Interviewer: The target is a DUF6233 domain-containing protein from Streptomyces: MKTHFVVQQKRTPRSPEPAFIHLSDCTMIEGTPHPIRPDEARAALADPNIEPCRFCRPDTGLGILE

The starting antibody Fv, numbered sequentially along each chain, is: VH: QVQLKESGPGLVAPSQSLSITCTVSGFSLTYYGVNWIRQPPGKGLEWLGMIGGGGNTEYNSALKSRLSITKDNSKSQVFLKMNSLQTDDTARYYCARRNIRSIGGLEFDYWGQGTLVTVSA VL: DIQMTQTTSSLSASLGDRVTISCRASHDIKKYLNWYQQKPDGTLKLLIYYASKLQSGVPSRFSGSGSGTDYSLTISNLEQEDVATYFCQQDESIQSTFGGGTKLEIK

Computed backbone of the complex, before any changes:
């Protein structure tokens, strides 16, 4: 089973939390996740309103330096 | 209003299994994760495990072989099962909601009142 | 696992006092540290998250500080309702662990 990247959207458009990128098997995913390709995930993480999950560290899996 | 309430058996014999139900209201189990924490009498808190909004689970590594967490989103219920109980499993068992923050943490913003489970021969 | 230590198991103080409760981690937890209040009836309430951030609805006389392995909770102007046991919790790891607790009593 291949591990994929998913995006966790905000609860509502006005919610204060950011969106999150996770690995698909992450236990910390909330809500309904949406699949995202690796190149799209890299682009999304350039947006300051989108954070990598600190538990599953998709940024490490995408080769992004901290 | 966000609420969680645990319902369990009270008294259980050694070597048997524990089943506890957490019934929630005021939030969706499809979005928020729920955690289980226990506290032996006069002692501290021990995290047991969680089930995420997406249904994935994580367990305390020391207890993983004995634990199962499941849920029914439509009934707003989360279930804890623990096998092979011994007297040192006597504790107050809590369910708690994981909060969602800008830092993506594992803090518990709402707790149930807890239910006491006594394991006695 | 990351071990959390609260070396002081109980404190006694007077109304209006300022008290500080300490919490030490076995490893750098990068401020991923939360504080909880447990009232005598067993009810639990989140006070502080991310070492120093105040949970909504918590009085401002509660504050948290620290970094690395050393953290503290400060309660200013103690009130009778502050009689409780206080627990720290690290959430740097999914394998989250709690300190042993510090029981606060008021003379």
């Amino acid at each position: 089973m291949k591990t994929h990247f998913v995006v966790q959207q905000k609860r509502t458009p006005r919610s204060p939390e950011p969106a999150f990128i996770h690995l698909s098997d992450c236990t910390m995913i909330e809500g309904t996740p949406h699949p995202i390709r690796p190149d799209e995930a890299r682009a999304a993480l350039a947006d300051p309103n989108i954070e990598p999950c600190r538990f599953c560290r998709p940024d490490t899996g995408l080769g992004i330096l901290e | 209003q966000v609420q969680l309430k645990e319902s369990g058996p009270g008294l259980v014999a050694p070597s048997q299994s524990l089943s506890i139900t957490c019934t929630v209201s005021g939030f969706s189990l499809t979005y928020y994760g729920v955690n289980w924490i226990r506290q032996p009498p006069g002692k501290g808190l021990e995290w047991l495990g969680m089930i995420g909004g997406g249904g994935n689970t994580e367990y305390n590594s020391a207890l993983k072989s004995r634990l199962s967490i499941t849920k029914d989103n439509s009934k707003s219920q989360v279930f804890l099962k623990m096998n092979s109980l011994q007297t040192d499993d006597t504790a107050r068992y809590y369910c708690a909601r994981r909060n969602i923050r800008s830092i993506g943490g594992l803090e518990f913003d709402y707790w149930g009142q807890g239910t006491l489970v006594t394991v006695s021969a | 696992d990351i071990q959390m230590t609260q070396t002081t198991s109980s404190l006694s103080a007077s109304l209006g006092d300022r008290v500080t409760i300490s919490c030490r981690a076995s490893h750098d937890i990068k401020k991923y540290l939360n504080w909880y209040q447990q009232k005598p009836d067993g009810t639990l309430k989140l006070l502080i998250y991310y070492a120093s951030k105040l949970q909504s609805g918590v009085p401002s006389r509660f504050s948290g500080s620290g970094s690395g392995t050393d953290y503290s909770l400060t309660i200013s102007n103690l009130e009778q309702e502050d009689v409780a046991t206080y627990f720290c919790q690290q959430d740097e790891s999914i394998q989250s662990t709690f300190g042993g607790g510090t029981k606060l009593e008021i003379k």

Designer: Every structure, and every gain, loss or lack of effect, is a computational estimate rather than a measurement.

Interviewer: What does VH N56E do in the first round?

Designer: It ranks about level with the start, which remains the running best. VH Asn56, in CDR-H2, hydrogen-bonds to the backbone of target Cys26 and rests against Thr27. Glutamate lacks the amide donor and loses that bond, but lies against target Asp25 as well as Thr27, perhaps an even trade.

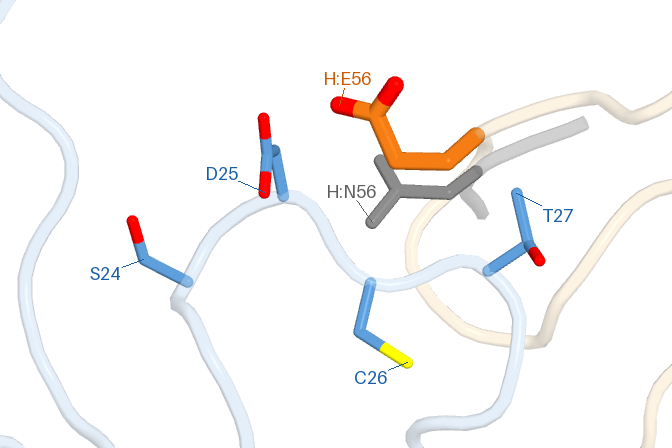
VH N56E beside target Ser24 to Thr27, with the old side chain gray, the new one orange and target residues blue. Each close-up shows one of several predicted models, with close polar atoms joined by dashes; the discussion ignores those that don't recur across predictions.

Interviewer: And VH N56D/I100P?

Designer: The pair is computed to be neutral and is not kept. VH Asp56 still meets target Thr27 but loses the Cys26 bond. In CDR-H3, isoleucine lies against target Glu17 and Glu30, whereas proline only grazes Glu30. Backbone bonds from VH Gly33 to target Glu30 and VH Ile103 to target Arg54 also go. The contacts don't explain why these losses cost so little.

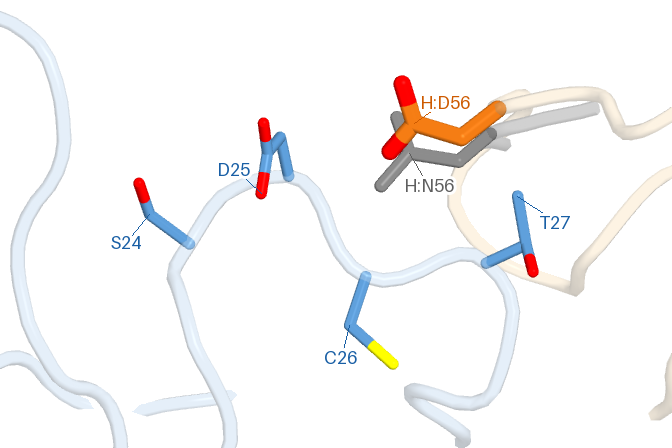
VH N56D with target Ser24, Asp25, Cys26 and Thr27.

Interviewer: What about VH S102Y?

Designer: The ranking hardly moves, so serine stays. It only brushes target Pro18, Phe20 and Glu51, while tyrosine lies along Pro16, Glu17 and Pro18 and hydrogen-bonds to the Pro16 backbone. Extra contact here brings no evident benefit.

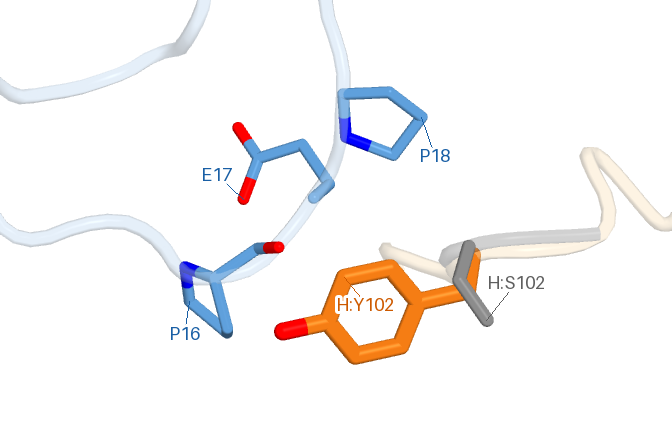
VH S102Y with target Pro16, Glu17 and Pro18.

Interviewer: How does VH Y31D/S102I fare?

Designer: It is expected neither to help nor to hurt, and is set aside. VH Tyr31, in CDR-H1, contacts target Arg11 and Gly31 and bonds to the Arg11 backbone; aspartate merely skims Glu30 and Gly31. VH Ile102, like serine, makes only glancing contact. The tyrosine's contacts may therefore be dispensable.

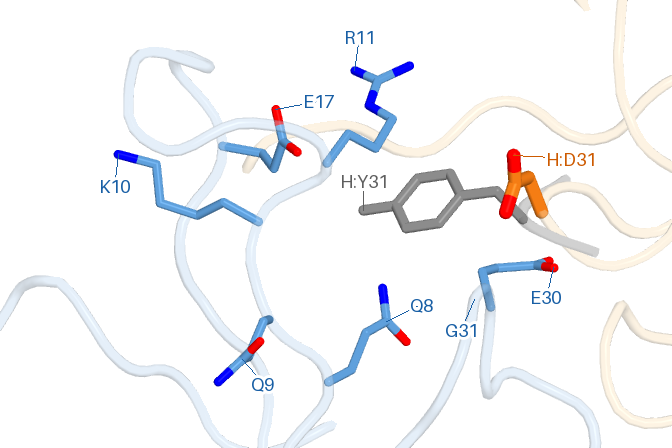
VH Y31D with target residues including Arg11, Glu30 and Gly31.

Interviewer: What happens with VL D91Q, in CDR-L3?

Designer: It ranks about the same, leaving the running best unchanged. Glutamine keeps the backbone bond to target Arg54 but, being uncharged, loses the salt bridge. Neighboring VL Glu92 gains a salt bridge and a backbone bond to that arginine, which may compensate. Another backbone bond to it shifts from VH Ile103 to VH Gly104.

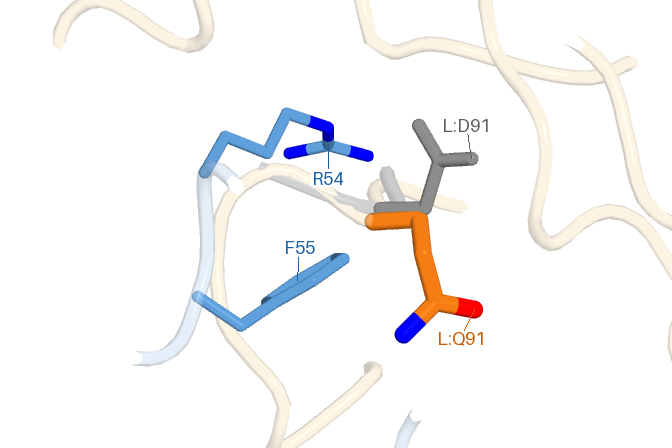
VL D91Q with target Arg54 and Phe55.

Interviewer: And VH G54D?

Designer: This is computed to make little difference and is not adopted. VH Gly54 bonds backbone to backbone with target Ile29, which aspartate scarcely reaches. That bond appears not to be essential on its own.

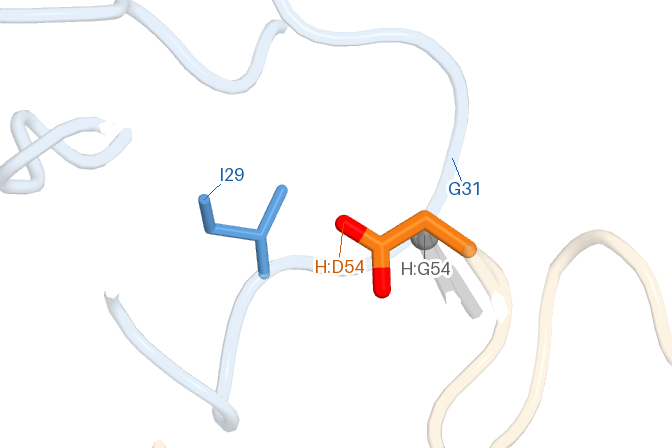
VH G54D with target Ile29 and Gly31.

Interviewer: What comes of VH G52Y/G105N?

Designer: It ranks far lower and is dropped. VH Gly52 sits lightly against target Thr27, Ile29 and Glu30, and VH Gly105 against Met28, Arg54 and Phe55. With both replaced, the binder cannot be placed reliably. There may be too little room for the side chains, but neither change can be singled out.

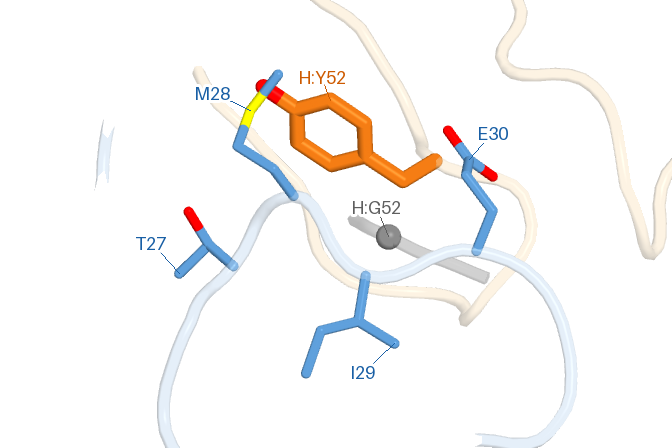
VH G52Y with target Thr27 to Glu30.

Interviewer: How about VH I103R/L106N?

Designer: The pair is computed to be favorable and becomes the running best. VH Ile103 offers a backbone bond to target Arg54; arginine instead forms a salt bridge with Glu51. VH Leu106 only grazes target Met28, Arg54 and Phe55, while asparagine settles against Met28. Elsewhere, VH Gly53 gains a backbone bond to target Ile29, VH Met50 meets Thr27 and VH Asn56 meets Asp25, though VH Ile100 leaves Glu17. Charge pairing or closer seating could be responsible, and the changes' contributions can't be separated.

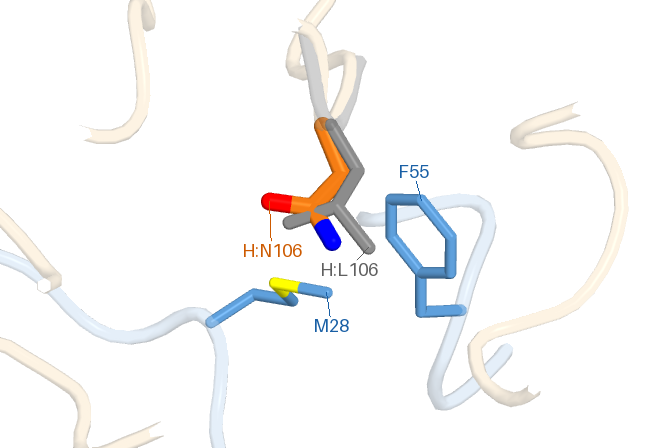
VH L106N with target Met28 and Phe55.

Interviewer: What does VH G33K do on that background?

Designer: It is expected to hurt badly, so glycine stays. The VH Gly33 backbone bonds to target Glu30, and with lysine no dependable arrangement emerges. A positive charge near glutamate looks attractive, but the long side chain probably doesn't fit.

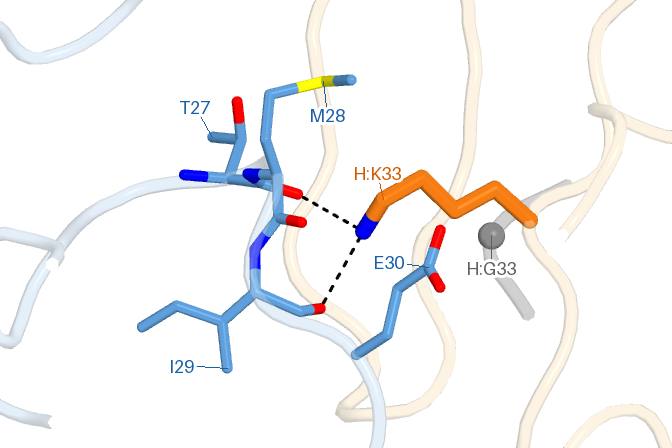
VH G33K with target Thr27 to Glu30.

Interviewer: And VH N56Q/G104V?

Designer: That ranks lower and is discarded. VH Asn56 now bonds to the backbone of target Asp25 and Cys26. The longer glutamine bonds to the Ser24 backbone instead, while lying along Asp25 to Thr27. VH Val104 turns glycine's faint contacts into packing against target Phe20 and a backbone bond to Arg54, but VH Gly33 loses its bond to Glu30. Either change could carry the cost.

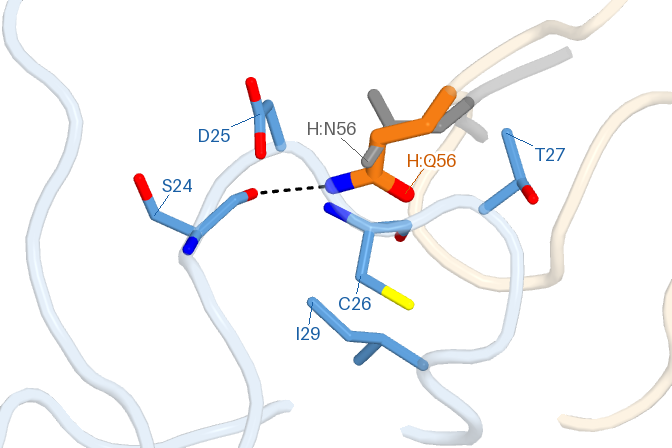
VH N56Q with target Ser24 to Thr27 and Ile29.

Interviewer: What about VH E58S?

Designer: It ranks far higher and is carried forward as the running best. VH Glu58 simply rests against target Thr27; serine keeps that contact and adds a hydrogen bond. A small hydroxyl seems to suit the threonine, and removing negative charge near target Asp25 might also help. The gain comes even though VH Arg103 loses its salt bridge to target Glu51.

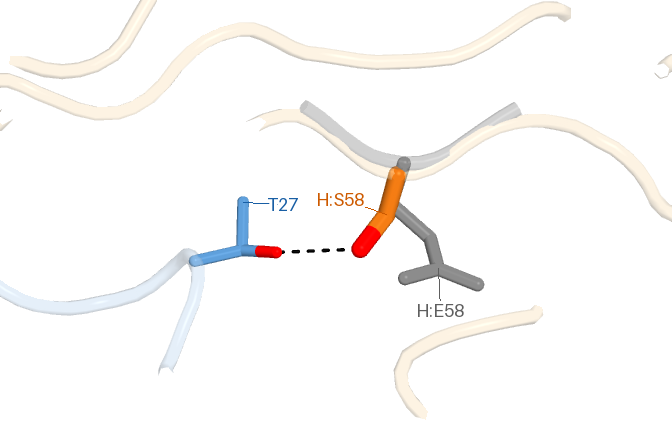
VH E58S with target Thr27.

Interviewer: How does the round with VH S102Y/G105N go?

Designer: It is computed to be unfavorable and is not kept. VH Ser102 has no stable contact here, while tyrosine reaches target Pro16. VH Asn105 skims Arg54, much as glycine does. Some packing appears elsewhere, but VH Tyr31 leaves target Arg11, VH Ser58 loses its Thr27 bond, and VH Arg98 loses its bond to the Met28 backbone. Those bonds may matter more than the added packing.

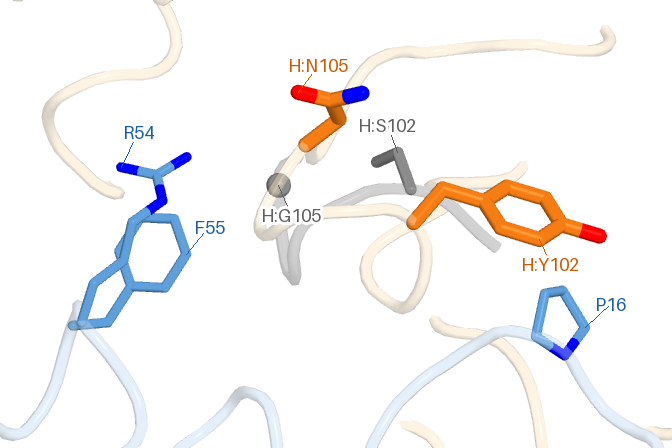
VH S102Y/G105N with target Pro16, Arg54 and Phe55.

Interviewer: And VH T57I/S102Y?

Designer: It ranks lower, so the running best stands. VH Thr57 has a backbone bond to target Thr27, which isoleucine hardly contacts. VH Tyr102, unlike serine, lies against target Pro18, Asn49 and Glu51 and bonds to the Pro48 backbone, and VH Arg103 gains bonds nearby. However, VH Arg98 loses its Met28 bond and Glu30 salt bridge, and VH Asn106 leaves Met28. CDR-H3 may be trading central contacts for less useful ones.

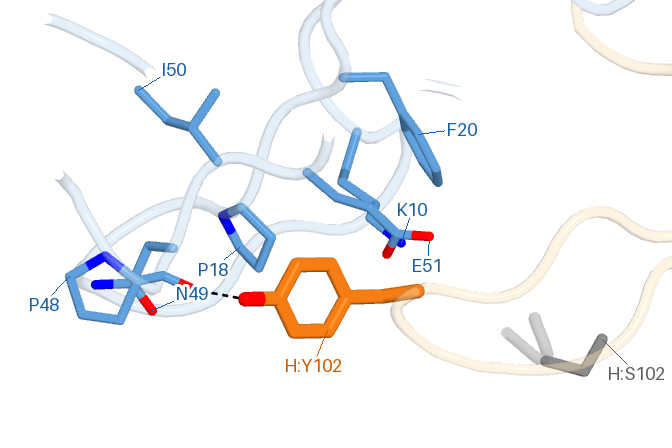
VH S102Y, with the old binder laid onto the new pose, near target Pro18, Pro48, Asn49 and Glu51.

Interviewer: What does VH G104L do alone?

Designer: It is expected to hurt and is left behind. Glycine lightly touches target Phe20, Arg54 and Phe55, whereas leucine finds no lasting partner. VH Asn106 gains contacts with target Arg54 and Phe55, but the bonds from VH Ser58 to Thr27 and VH Arg98 to Met28 disappear. Glycine may permit a loop shape that bulkier residues disturb.

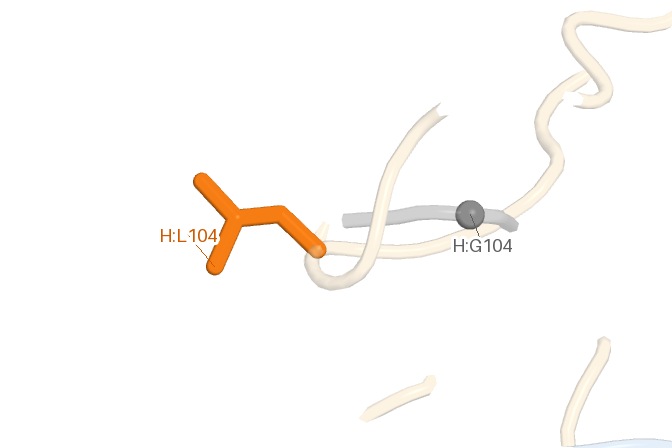
VH G104L, with the old binder laid onto the new pose and no target residue close enough to draw.

Interviewer: And the combination VH T57I/G104L?

Designer: This also ranks below the running best and is dropped. VH Ile57 loses the backbone bond to target Thr27, and VH Leu104 again lacks a stable contact. Salt bridges form from VH Arg103 to target Glu51 and VL Glu92 to target Arg54, but apparently don't offset the losses, which include VH Arg98's bond to Met28 and salt bridge to Glu30.

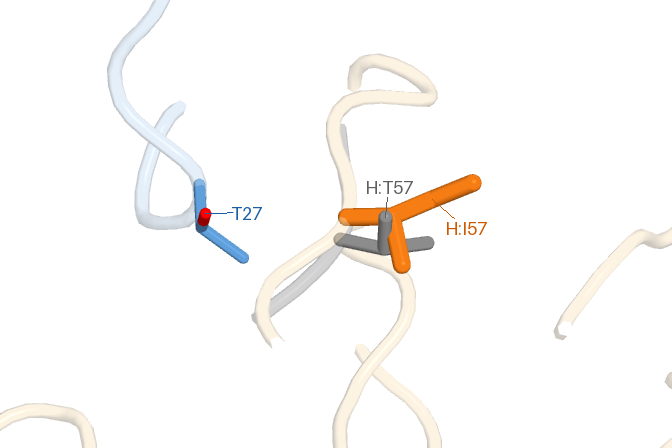
VH T57I with target Thr27.

Interviewer: What about VH S58H/G104F?

Designer: It is computed to be strongly unfavorable and is not adopted. VH His58 touches target Thr27 without serine's hydrogen bond, and VH Phe104 gives up glycine's light contacts without finding a partner. VH Thr57 also loses its Thr27 bond, and VH Asn56 its hold on target Ser24 and Asp25. Despite new packing at target Arg11 and Phe55, the added bulk seems to loosen CDR-H2, though either change could contribute.

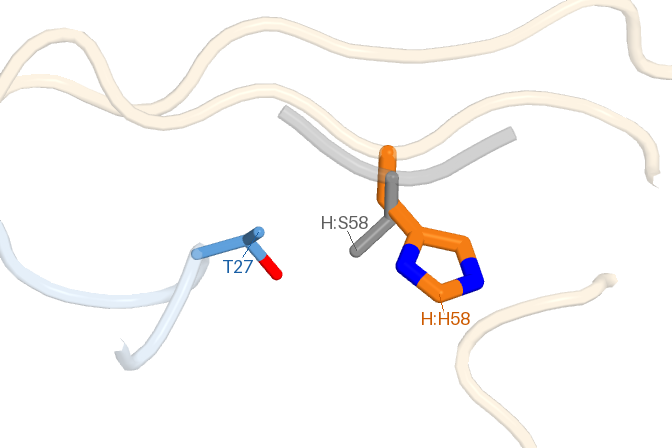
VH S58H with target Thr27.

Interviewer: Which design is best overall?

Designer: The one carrying VH E58S/I103R/L106N, which ranks far higher than the start, with moderate confidence in its predicted interface: VH: QVQLKESGPGLVAPSQSLSITCTVSGFSLTYYGVNWIRQPPGKGLEWLGMIGGGGNTSYNSALKSRLSITKDNSKSQVFLKMNSLQTDDTARYYCARRNIRSRGGNEFDYWGQGTLVTVSA VL: DIQMTQTTSSLSASLGDRVTISCRASHDIKKYLNWYQQKPDGTLKLLIYYASKLQSGVPSRFSGSGSGTDYSLTISNLEQEDVATYFCQQDESIQSTFGGGTKLEIK

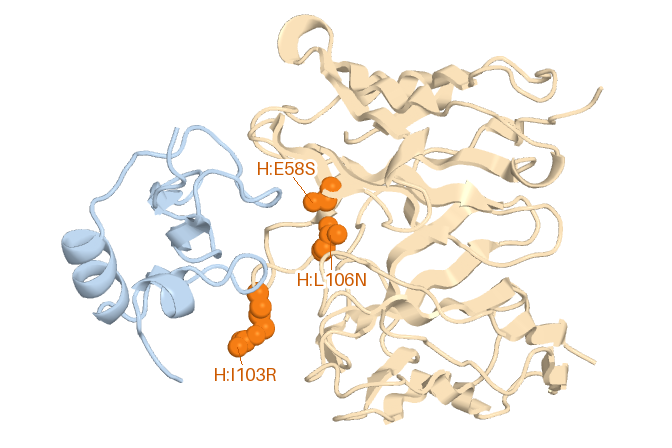
The whole final complex, target pale blue and binder pale orange, with side chains that differ from the start as orange spheres.

Interviewer: What does this target want from a binder?

Designer: The predictions favor hydrogen bonds along the target loop from Ser24 to Gly31. VH Asn56's amide meets the Ser24 to Cys26 backbone, although acidic replacements are neutral on the starting design. Target Thr27 takes a small hydroxyl at VH position 58 and the VH Thr57 backbone. The backbones of VH Gly53 and Gly54 meet target Ile29, and that of VH Thr30 meets Gly31.

Positively charged VH Arg98 links target Met28 and Glu30, while VH Met50, VH Asn106 and VL Ile94 surround Met28. Target Arg54 sits with aromatic VL Tyr32 and acidic VL Asp91. VH Arg103 is favored together with Asn106, though its salt bridge doesn't persist.

The predictions also favor keeping glycine at VH 33 and 104 and, less certainly because they change only in pairs, VH Gly52, Thr57 and Gly105. Larger residues at VH 102 show no benefit. Above all, they disfavor bulk that adds peripheral contact at the expense of the bonds to target Thr27, Met28 and Glu30.